Side-chain choices in a minibinder for ribosomal RNA small subunit methyltransferase G

The target is ribosomal RNA small subunit methyltransferase G from Gammaproteobacteria.

Target sequence: MTEQQAQRLAAGCEQLGLNLNSEQLQKIRRYLENLLKWNQAYNLTAIRDPDDMVIKHLLDSLSIVPHIKGQNILDVGTGPGLPGVPASICDEHRQWTLIDSNGKKTRFLVQMKAELKLDNVTVIKGRIESVPNSQRYDTITSRAFASLEDFVSVCLPLLQEGGELLAMKGQIPHEEIELLKDQQLNIHIEPLKVPYLHEERHLIVVQRAQTE

Starting binder sequence: DSPERREARRRLRELAAAFDPAFAAKLNKIKDPDLFDARVLQYLVNNPGFKAAFKAAGFTLATAFGDNDDGEEDDLAHMAYYLSDEELMRRLRR

Computed backbone of the complex, before any changes:
């Protein structure tokens, strides 16, 4: 990571209202450096340019941290750890579970947990459908699901009472949201301002409707 | 933990010892099989000579680590999330 890239990361975090210390920023730098090296060998993500990774992976991931609630967080289809690894470095006081079915991606996560000493991170290799309902989460995040309906169907049973699902989307998925209207859910849309990004980003927030 | 996984790790220890005894010593201290596998993969990333020895010994990711590696890239949904429309179309070669 160049000094200019590191300065952009730090400035972007400030724009997001995140007060990261030098140790946290250094862990995120080391995460990106490892992602670049591993990506050359194993194709963990389609982005190859480190300048793009700072914006579209790191700052994109960190943009959701102000929206996280509760103490037990699940990142589903986390891939090489997006948003889960940058967010967990920022969010040291929360417990983050990162799940993905791909072996090379989860081995990368195991390495990052060990190398960066991410004691608040648990890595699960597996399909989300195999997670037992005995574990409940306050917030469940996803970049990986193809449809909002699938994300809700699979993850709502894992959601703690009063918890929320956070689906990261580029454009607002109007048709997918319409399909959910009759399911006793509260759904709202948070525009995400990702520093230096000139593309639309939205967070679809899904909660169980409260009964009176 | 299958007998096949334990055998693969034994063979990986032997390969590491032949290539870089200091690395093999580090591997020998690791009790967690998942961390062992992750360290070997990281070493492959950082050391092209070891990657060549790994292939020459007949290893694939599947035989070394037991995974079905179905692909090298993110799926379409992930790519559509972070690639621009122009970049996505160029990659798909429409």
């Amino acid at each position: 990571m160049t000094e200019q890239q590191a300065q952009r990361l730090a400035a972007g975090c400030e724009q997001l209202g995140l007060n990261l210390n030098s140790e946290q920023l250094q862990k995120i730098r080391r995460y990106l450096e490892n992602l670049l090296k591993w990506n050359q060998a194993y194709n963990l993500t389609a982005i190859r340019d480190p300048d793009d990774m700072v914006i579209k992976h790191l700052l994109d991931s960190l943009s959701i941290v102000p929206h996280i609630k509760g103490q037990n967080i699940l990142d589903v289809g986390t891939g090489p750890g997006l948003p889960g690894v940058p967010a967990s470095i920022c969010d040291e006081h929360r417990q983050w579970t990162l799940i993905d079915s791909n072996g090379k991606k989860t081995r990368f996560l195991v390495q990052m947990k060990a190398e960066l000493k991410l004691d608040n991170v648990t890595v699960i290799k597996g399909r989300i459908e195999s997670v037992p309902n005995s574990q409940r989460y306050d917030t469940i995040t996803s970049r990986a699901f193809a449809s909002l309906e699938d994300f809700v169907s699979v993850c709502l049973p894992l959601l703690q009472e009063g918890g929320e699902l956070l689906a990261m989307k580029g454009q607002i998925p109007h048709e997918e949201i319409e399909l959910l209207k009759d399911q006793q859910l509260n759904i709202h849309i948070e525009p995400l301002k990702v520093p230096y990004l000139h593309e639309e980003r939205h967070l679809i927030v899904v909660q169980r409707a409260q009964t009176e | 933990d299958s007998p096949e996984r334990r055998e693969a790790r034994r063979r990986l220890r032997e390969l590491a010892a032949a290539f870089d005894p200091a690395f093999a010593a580090k591997l020998n201290k690791i009790k967690d099989p998942d961390l062992f596998d992750a360290r070997v993969l990281q070493y492959l990333v950082n050391n092209p000579g070891f990657k060549a020895a790994f292939k020459a010994a007949g290893f694939t990711l599947a035989t070394a680590f037991g995974d079905n590696d179905d692909g090298e890239e993110d799926d379409l949904a992930h790519m559509a999330y972070y690639l621009s429309d122009e970049e996505l179309m160029r990659r798909l070669r429409r």

All structures and binding outcomes here are computed predictions, with no affinity measurements behind them.

A first look at p.Asp34Pro/p.Asn46Gln/p.Asp74Gly predicts weaker binding than the start, which remains the working design. The variant cannot be placed reliably on the target. Binder Asp34 and Asn46 only graze the target, whereas Asp74, in a loop, hydrogen-bonds to target Thr45 and forms a salt bridge with target Lys105. Losing those bonds may be the cost, or proline may disturb binder helix 3.

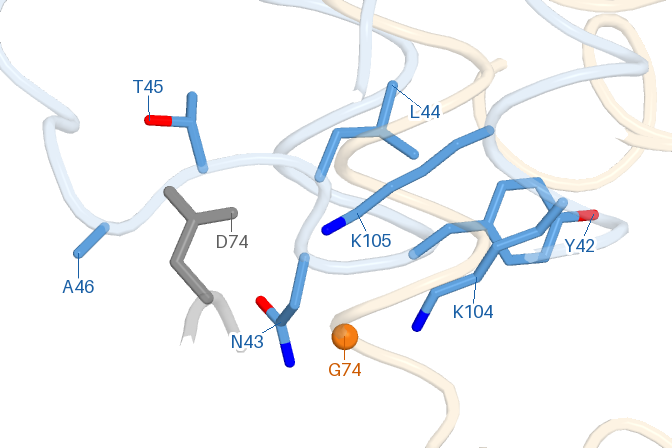
The p.Asp74Gly edit, overlaid on the earlier pose near target Thr45 and Lys105, with the old side chain gray, the new residue orange and target residues blue. Here and below, any dashes link polar atoms that lie close in one sampled model; a bond that most other predictions lack is treated as absent in the text.

Against the target, p.Gln42Asp/p.Asp74Glu/p.Tyr82Met is predicted to perform far better, and it becomes the working design. In helix 3, Asp42 keeps a hydrogen bond to target Gln111 and trades another from target Asn34 to Trp38. Glu74 gives up its predecessor's polar bonds to rest against target Ala46. In helix 6, Met82 loses tyrosine's hydrogen bonds to target Thr45 and Ala46 but still lies against target Ala46, Ile47 and His57. Binder Asp37 also gains a salt bridge to target Arg107. No single edit can take the credit.

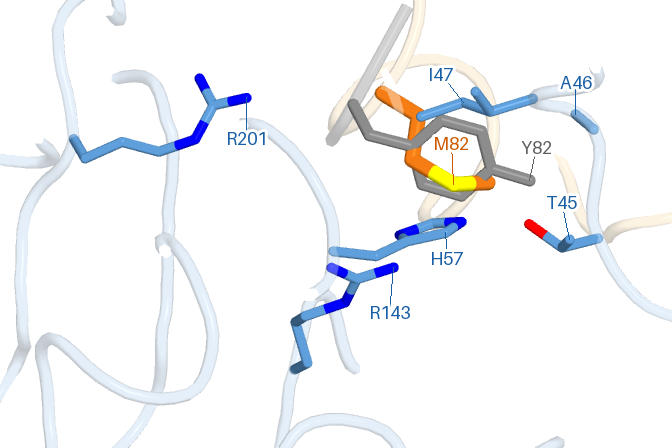
The p.Tyr82Met edit beside target Thr45, Ala46, Ile47 and His57.

The p.Glu74Asp/p.His78Asp/p.Met82Tyr variant shows essentially unchanged predicted binding and is set aside. Asp74 now pairs with target Arg48, and Tyr82 hydrogen-bonds to target His57 and Arg143. In helix 6, Asp78 bonds to target Thr45 and Ala46, leaving histidine's partners, target Arg143 and Ala144. Undoing two of the previous edits costs little, which hints that Asp42 matters, although Asp78 could be compensating.

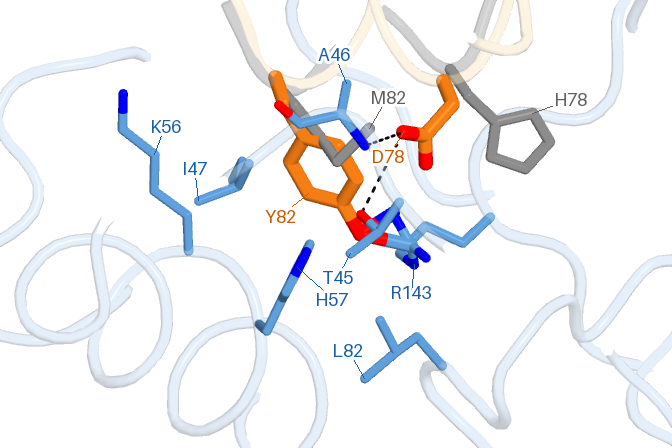
The p.His78Asp/p.Met82Tyr edits among target Thr45, Ala46, His57 and Arg143.

On assessment, p.His78Gln/p.Met82His seems neutral for predicted binding and is not kept. Gln78 stays against target Ala144 but loses a hydrogen bond to the backbone of target Arg143. His82 bonds to that arginine while still contacting target Ile47 and His57, so gain and loss may balance.

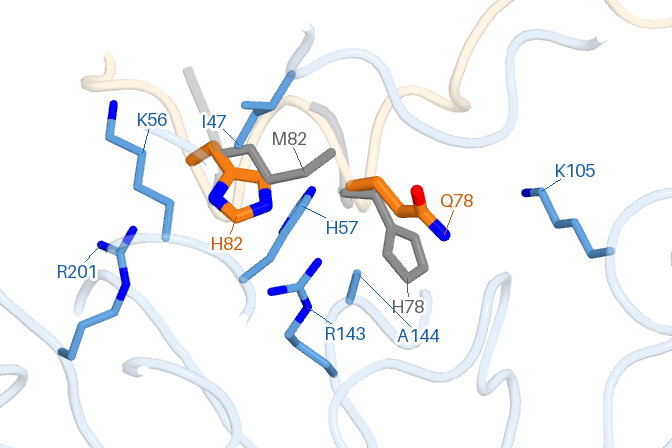
The p.His78Gln/p.Met82His edits near target Ile47, His57, Arg143 and Ala144.

In the model, p.Leu83Asp performs on par with the working design, which stands. Leu83, in a loop, leans on target Ala46, while aspartate only brushes target Glu199 and Arg201. This small hydrophobic contact appears dispensable.

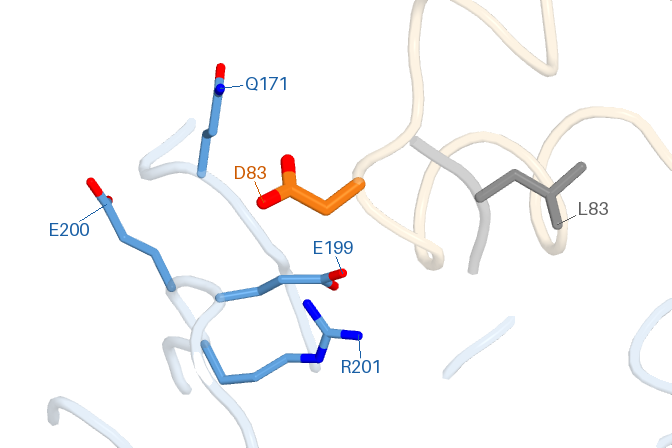
The p.Leu83Asp edit near target Glu199 and Arg201, with the old binder overlaid on the new pose.

The p.Leu35Ala/p.Leu41Gln/p.Asp69Leu variant shows greatly reduced predicted binding and is dropped. Leu41, in helix 3, nestles against target Trp38, Tyr42 and Arg107, but glutamine finds no stable partner. The binder shifts: its residue 35 moves from target Val110 to Tyr42, and its Ala38 leaves target Arg107 and Val110. Loop residue 69 still bonds to target Asn102, now through backbone. A polar group facing an aromatic patch is a likely cause, though this step does not isolate it.

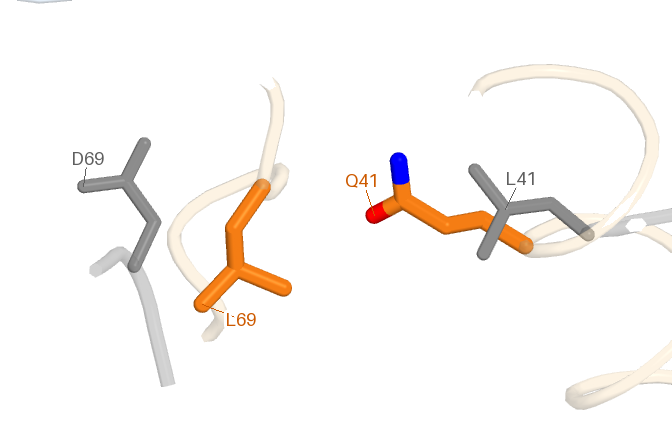
The p.Leu41Gln/p.Asp69Leu edits, with the old binder overlaid on the new pose and no target residue near enough to draw.

A check of p.Tyr81Trp/p.Met82Ser predicts a loss of binding, so neither edit is kept. Tyr81, in helix 6, sits among target Arg143, Met168 and Lys169 and hydrogen-bonds to target Asp60 and Arg201. Tryptophan occupies the same site but loses the side-chain bond to Arg201 and contact with target Ala144 and Gly170. Ser82 bonds to target Arg143 but no longer reaches target Ala46 or His57. Either change could loosen the fit.

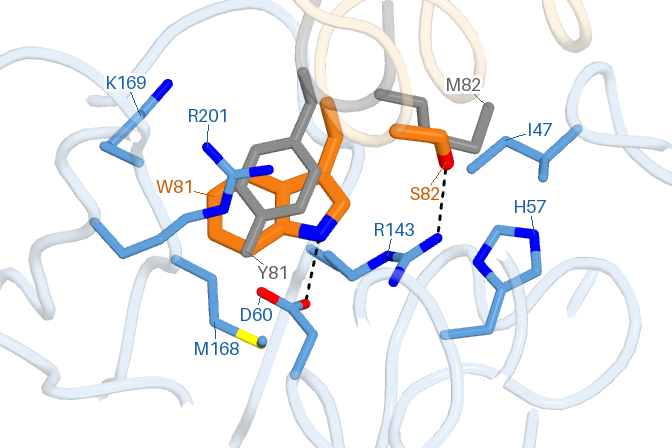
The p.Tyr81Trp/p.Met82Ser edits among target Ile47, Asp60, Arg143 and Arg201.

Against the target, p.Leu61Gln/p.Met82Glu is predicted to perform better, and both edits enter the working design. Glu82 keeps contact with target Ile47 and His57, while adding hydrogen bonds to target Thr45 and the Ala46 backbone and a salt bridge to target Arg143. In helix 5, residue 61 moves from target Tyr42 to Lys104. Glutamate's reach and charge plausibly outweigh the salt bridges lost by binder Asp37 and Asp67, but Gln61 may contribute too.

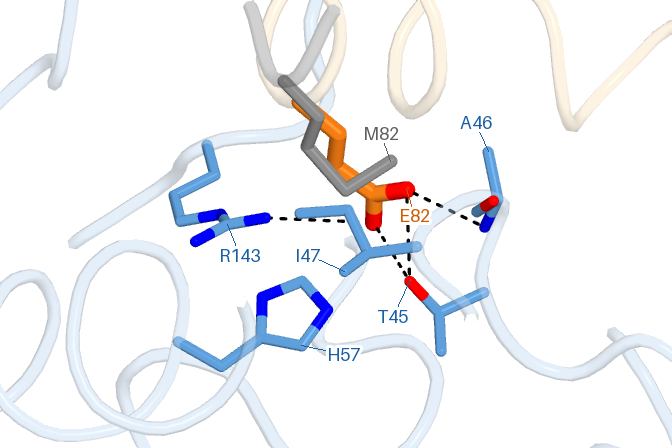
The p.Met82Glu edit among target Thr45, Ala46, Ile47, His57 and Arg143.

The p.Ser84Thr variant shows about the same predicted binding, and serine stays. Either loop residue merely skims target Glu199, so the added methyl group probably has little to engage.

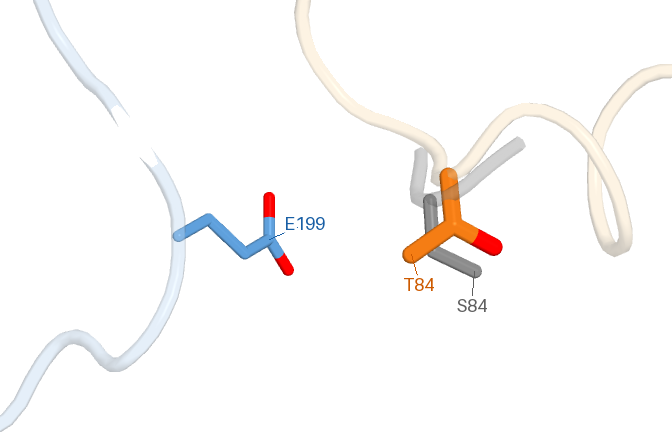
The p.Ser84Thr edit beside target Glu199.

When modelled, p.Phe65Trp seems binding-neutral and is not adopted. Both rings extend from helix 5 to lie against target Arg107. A backbone hydrogen bond to that arginine disappears, while binder Asp67 regains a salt bridge to target Lys125. The larger ring brings no evident benefit.

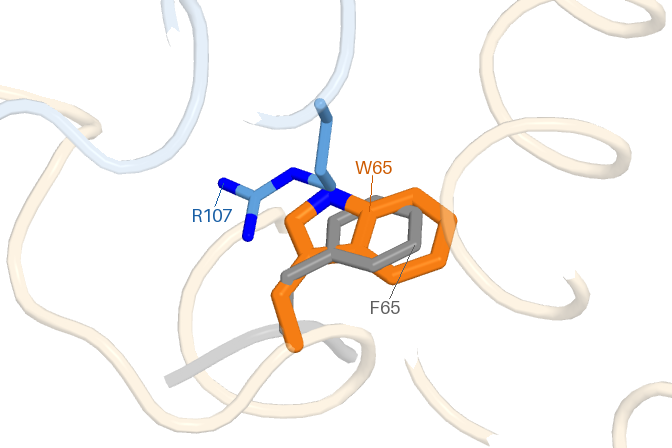
The p.Phe65Trp edit beside target Arg107.

The p.Asp42Asn/p.Phe65Asp/p.Glu82Thr variant is predicted to perform worse than the working design and is discarded. Asn42 preserves the contacts with target Trp38 and Gln111, and Asp65 those with target Arg107. Thr82, however, loses glutamate's links to target Thr45, Ala46, His57 and Arg143. That is the most visible explanation, although binder Asp67 also loses its salt bridge to target Arg107.

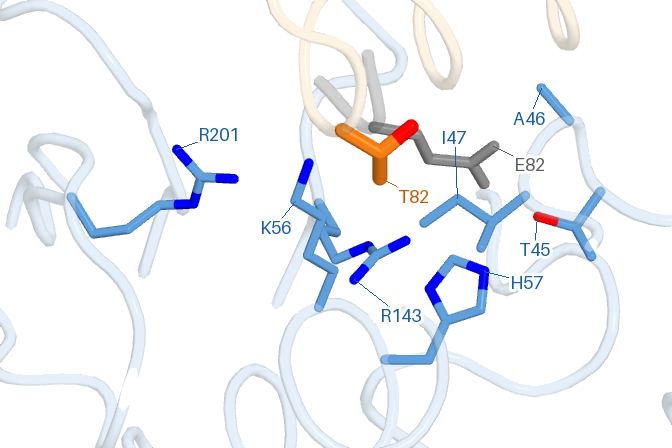
The p.Glu82Thr edit near target Thr45, Ile47, Lys56 and Arg143.

The p.Leu41Phe variant shows little change in computed binding, so leucine stays. Phenylalanine meets the same target residues, Trp38, Tyr42 and Arg107, suggesting that this patch accepts more than one hydrophobic shape.

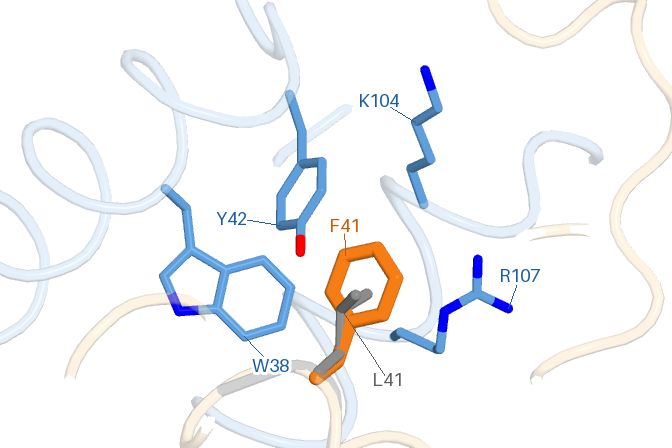
The p.Leu41Phe edit facing target Trp38, Tyr42 and Arg107.

A check of p.Asp42Pro predicts a severe loss of binding, and aspartate is retained. Asp42 hydrogen-bonds to target Trp38 and touches target Gln111, whereas the variant has no dependable placement. Proline cannot make that side-chain bond and lacks the amide hydrogen that supports a helix, so it probably distorts helix 3 as well.

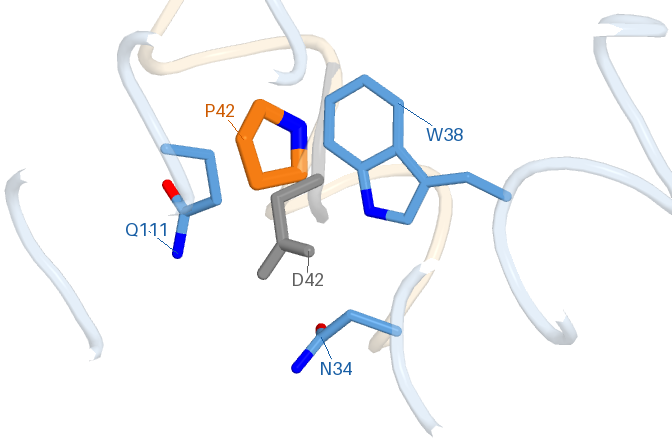
The p.Asp42Pro edit near target Asn34, Trp38 and Gln111.

Against the target, p.His78Val is expected to perform on par with the working design, and it is not kept. Histidine rests against target Ala144, while valine only grazes that residue and target Arg143. The imidazole ring appears to contribute little.

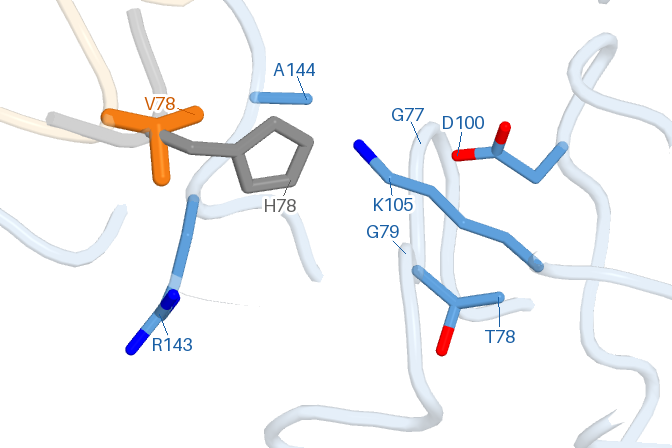
The p.His78Val edit near target Gly77, Arg143 and Ala144.

The p.Ala38Tyr/p.Leu41Phe/p.Glu74Leu variant shows sharply reduced predicted binding and is dropped. No trustworthy complex emerges, so only the old contacts offer clues. Ala38, in helix 3, fits against target Arg107, Val110 and Gln111, where tyrosine may be too bulky. Phe41 is tolerated alone, and Glu74 merely lies near the like-charged target Asp100. Crowding at position 38 is therefore the leading suspect, though unproven.

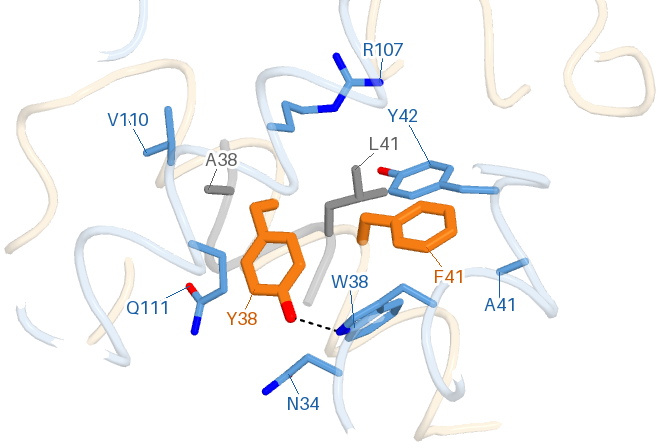
The p.Ala38Tyr/p.Leu41Phe edits near target Trp38, Tyr42, Arg107, Val110 and Gln111.

On assessment, p.Phe65Gly/p.Asp75Asn seems neutral for predicted binding, leaving the working design as it is. Gly65 nearly loses touch with target Arg107, and loop residue 75 gives up its salt bridge to target Lys105. Binder Asp34 and Asp37 make new contacts with target Arg107, which may compensate.

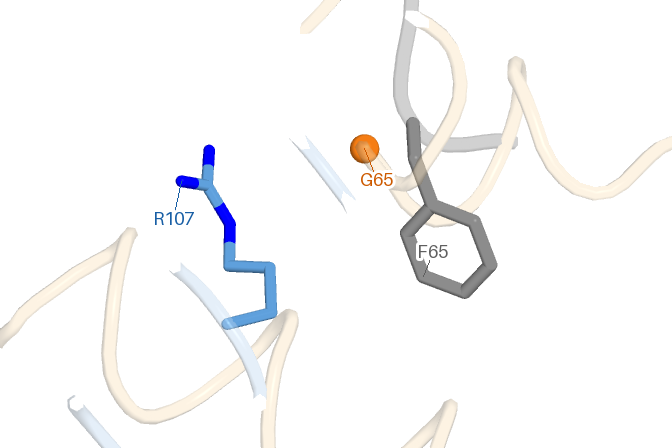
The p.Phe65Gly edit beside target Arg107.

In the model, p.Ala77Leu/p.Glu82Asn/p.Leu83Trp performs far worse than the working design and is discarded. Leu77, in helix 6, touches target Ala144 and Ala146 as alanine does, while Trp83 scarcely reaches target Ala46. Asn82 retains only the contact with target Ile47, and binder Tyr81 loses a hydrogen bond to target Arg201. The loss of this polar network probably matters, though the two bulkier residues may share the blame.

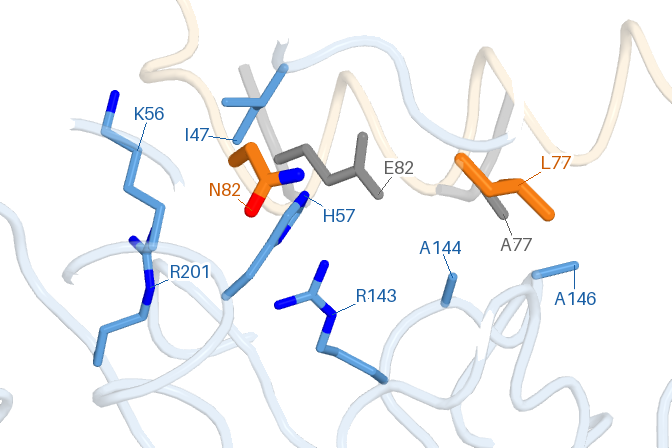
The p.Ala77Leu/p.Glu82Asn edits near target Ile47, Arg143, Ala144 and Ala146.

The p.Leu41Met variant shows improved predicted binding and becomes the working design. Methionine keeps leucine's contacts with target Trp38, Tyr42 and Arg107, reaches target Lys104 and adds a backbone hydrogen bond to Tyr42. Binder Asp37 and Gln61 also settle against target Arg107 and Tyr42, respectively. The gain belongs to this edit alone, perhaps because a longer, unbranched side chain follows the surface more closely.

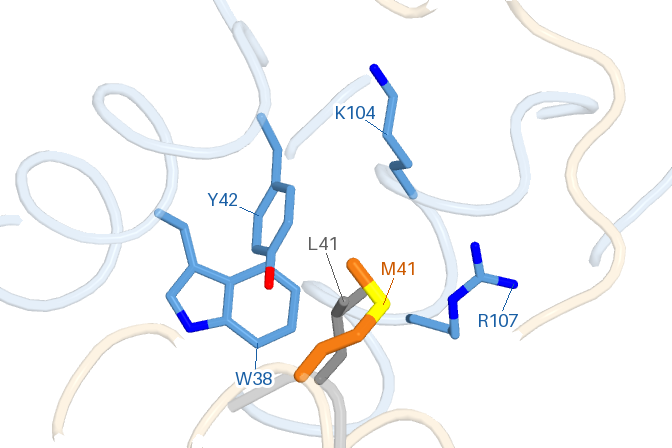
The p.Leu41Met edit facing target Trp38, Tyr42, Lys104 and Arg107.

The best design overall carries p.Leu41Met/p.Gln42Asp/p.Leu61Gln/p.Asp74Glu/p.Tyr82Glu. It is predicted to bind far better than the start, and its interface is modelled with confidence.

Final binder sequence: DSPERREARRRLRELAAAFDPAFAAKLNKIKDPDLFDARVMDYLVNNPGFKAAFKAAGFTQATAFGDNDDGEEEDLAHMAYELSDEELMRRLRR

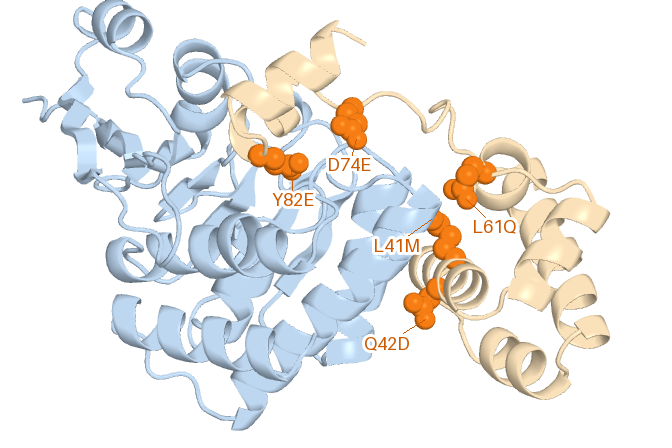
The whole final complex, with the target pale blue, the binder pale orange and side chains that differ from the start as orange spheres.

The predictions favor a binder that grips this target mainly through helices 3 and 6. On helix 3, they favor a small residue at position 38 and a hydrophobic one at 41, with methionine the best of those tried against target Trp38 and Tyr42. Binder Val45 covers the same patch, and position 42 suits a hydrogen-bond acceptor for target Trp38, such as aspartate. On helix 6, they favor tyrosine at 81, bonding to target Asp60 and Arg201, and glutamate at 82, linking target Thr45, Ala46 and Arg143.

Binder positions 65, 78, 83 and 84 appear tolerant of change. The predictions argue directly against proline at 42. Less certainly, because these edits come only in combinations, they also argue against bulk at 38, a polar residue at 41, tryptophan at 81 and short polar side chains at 82.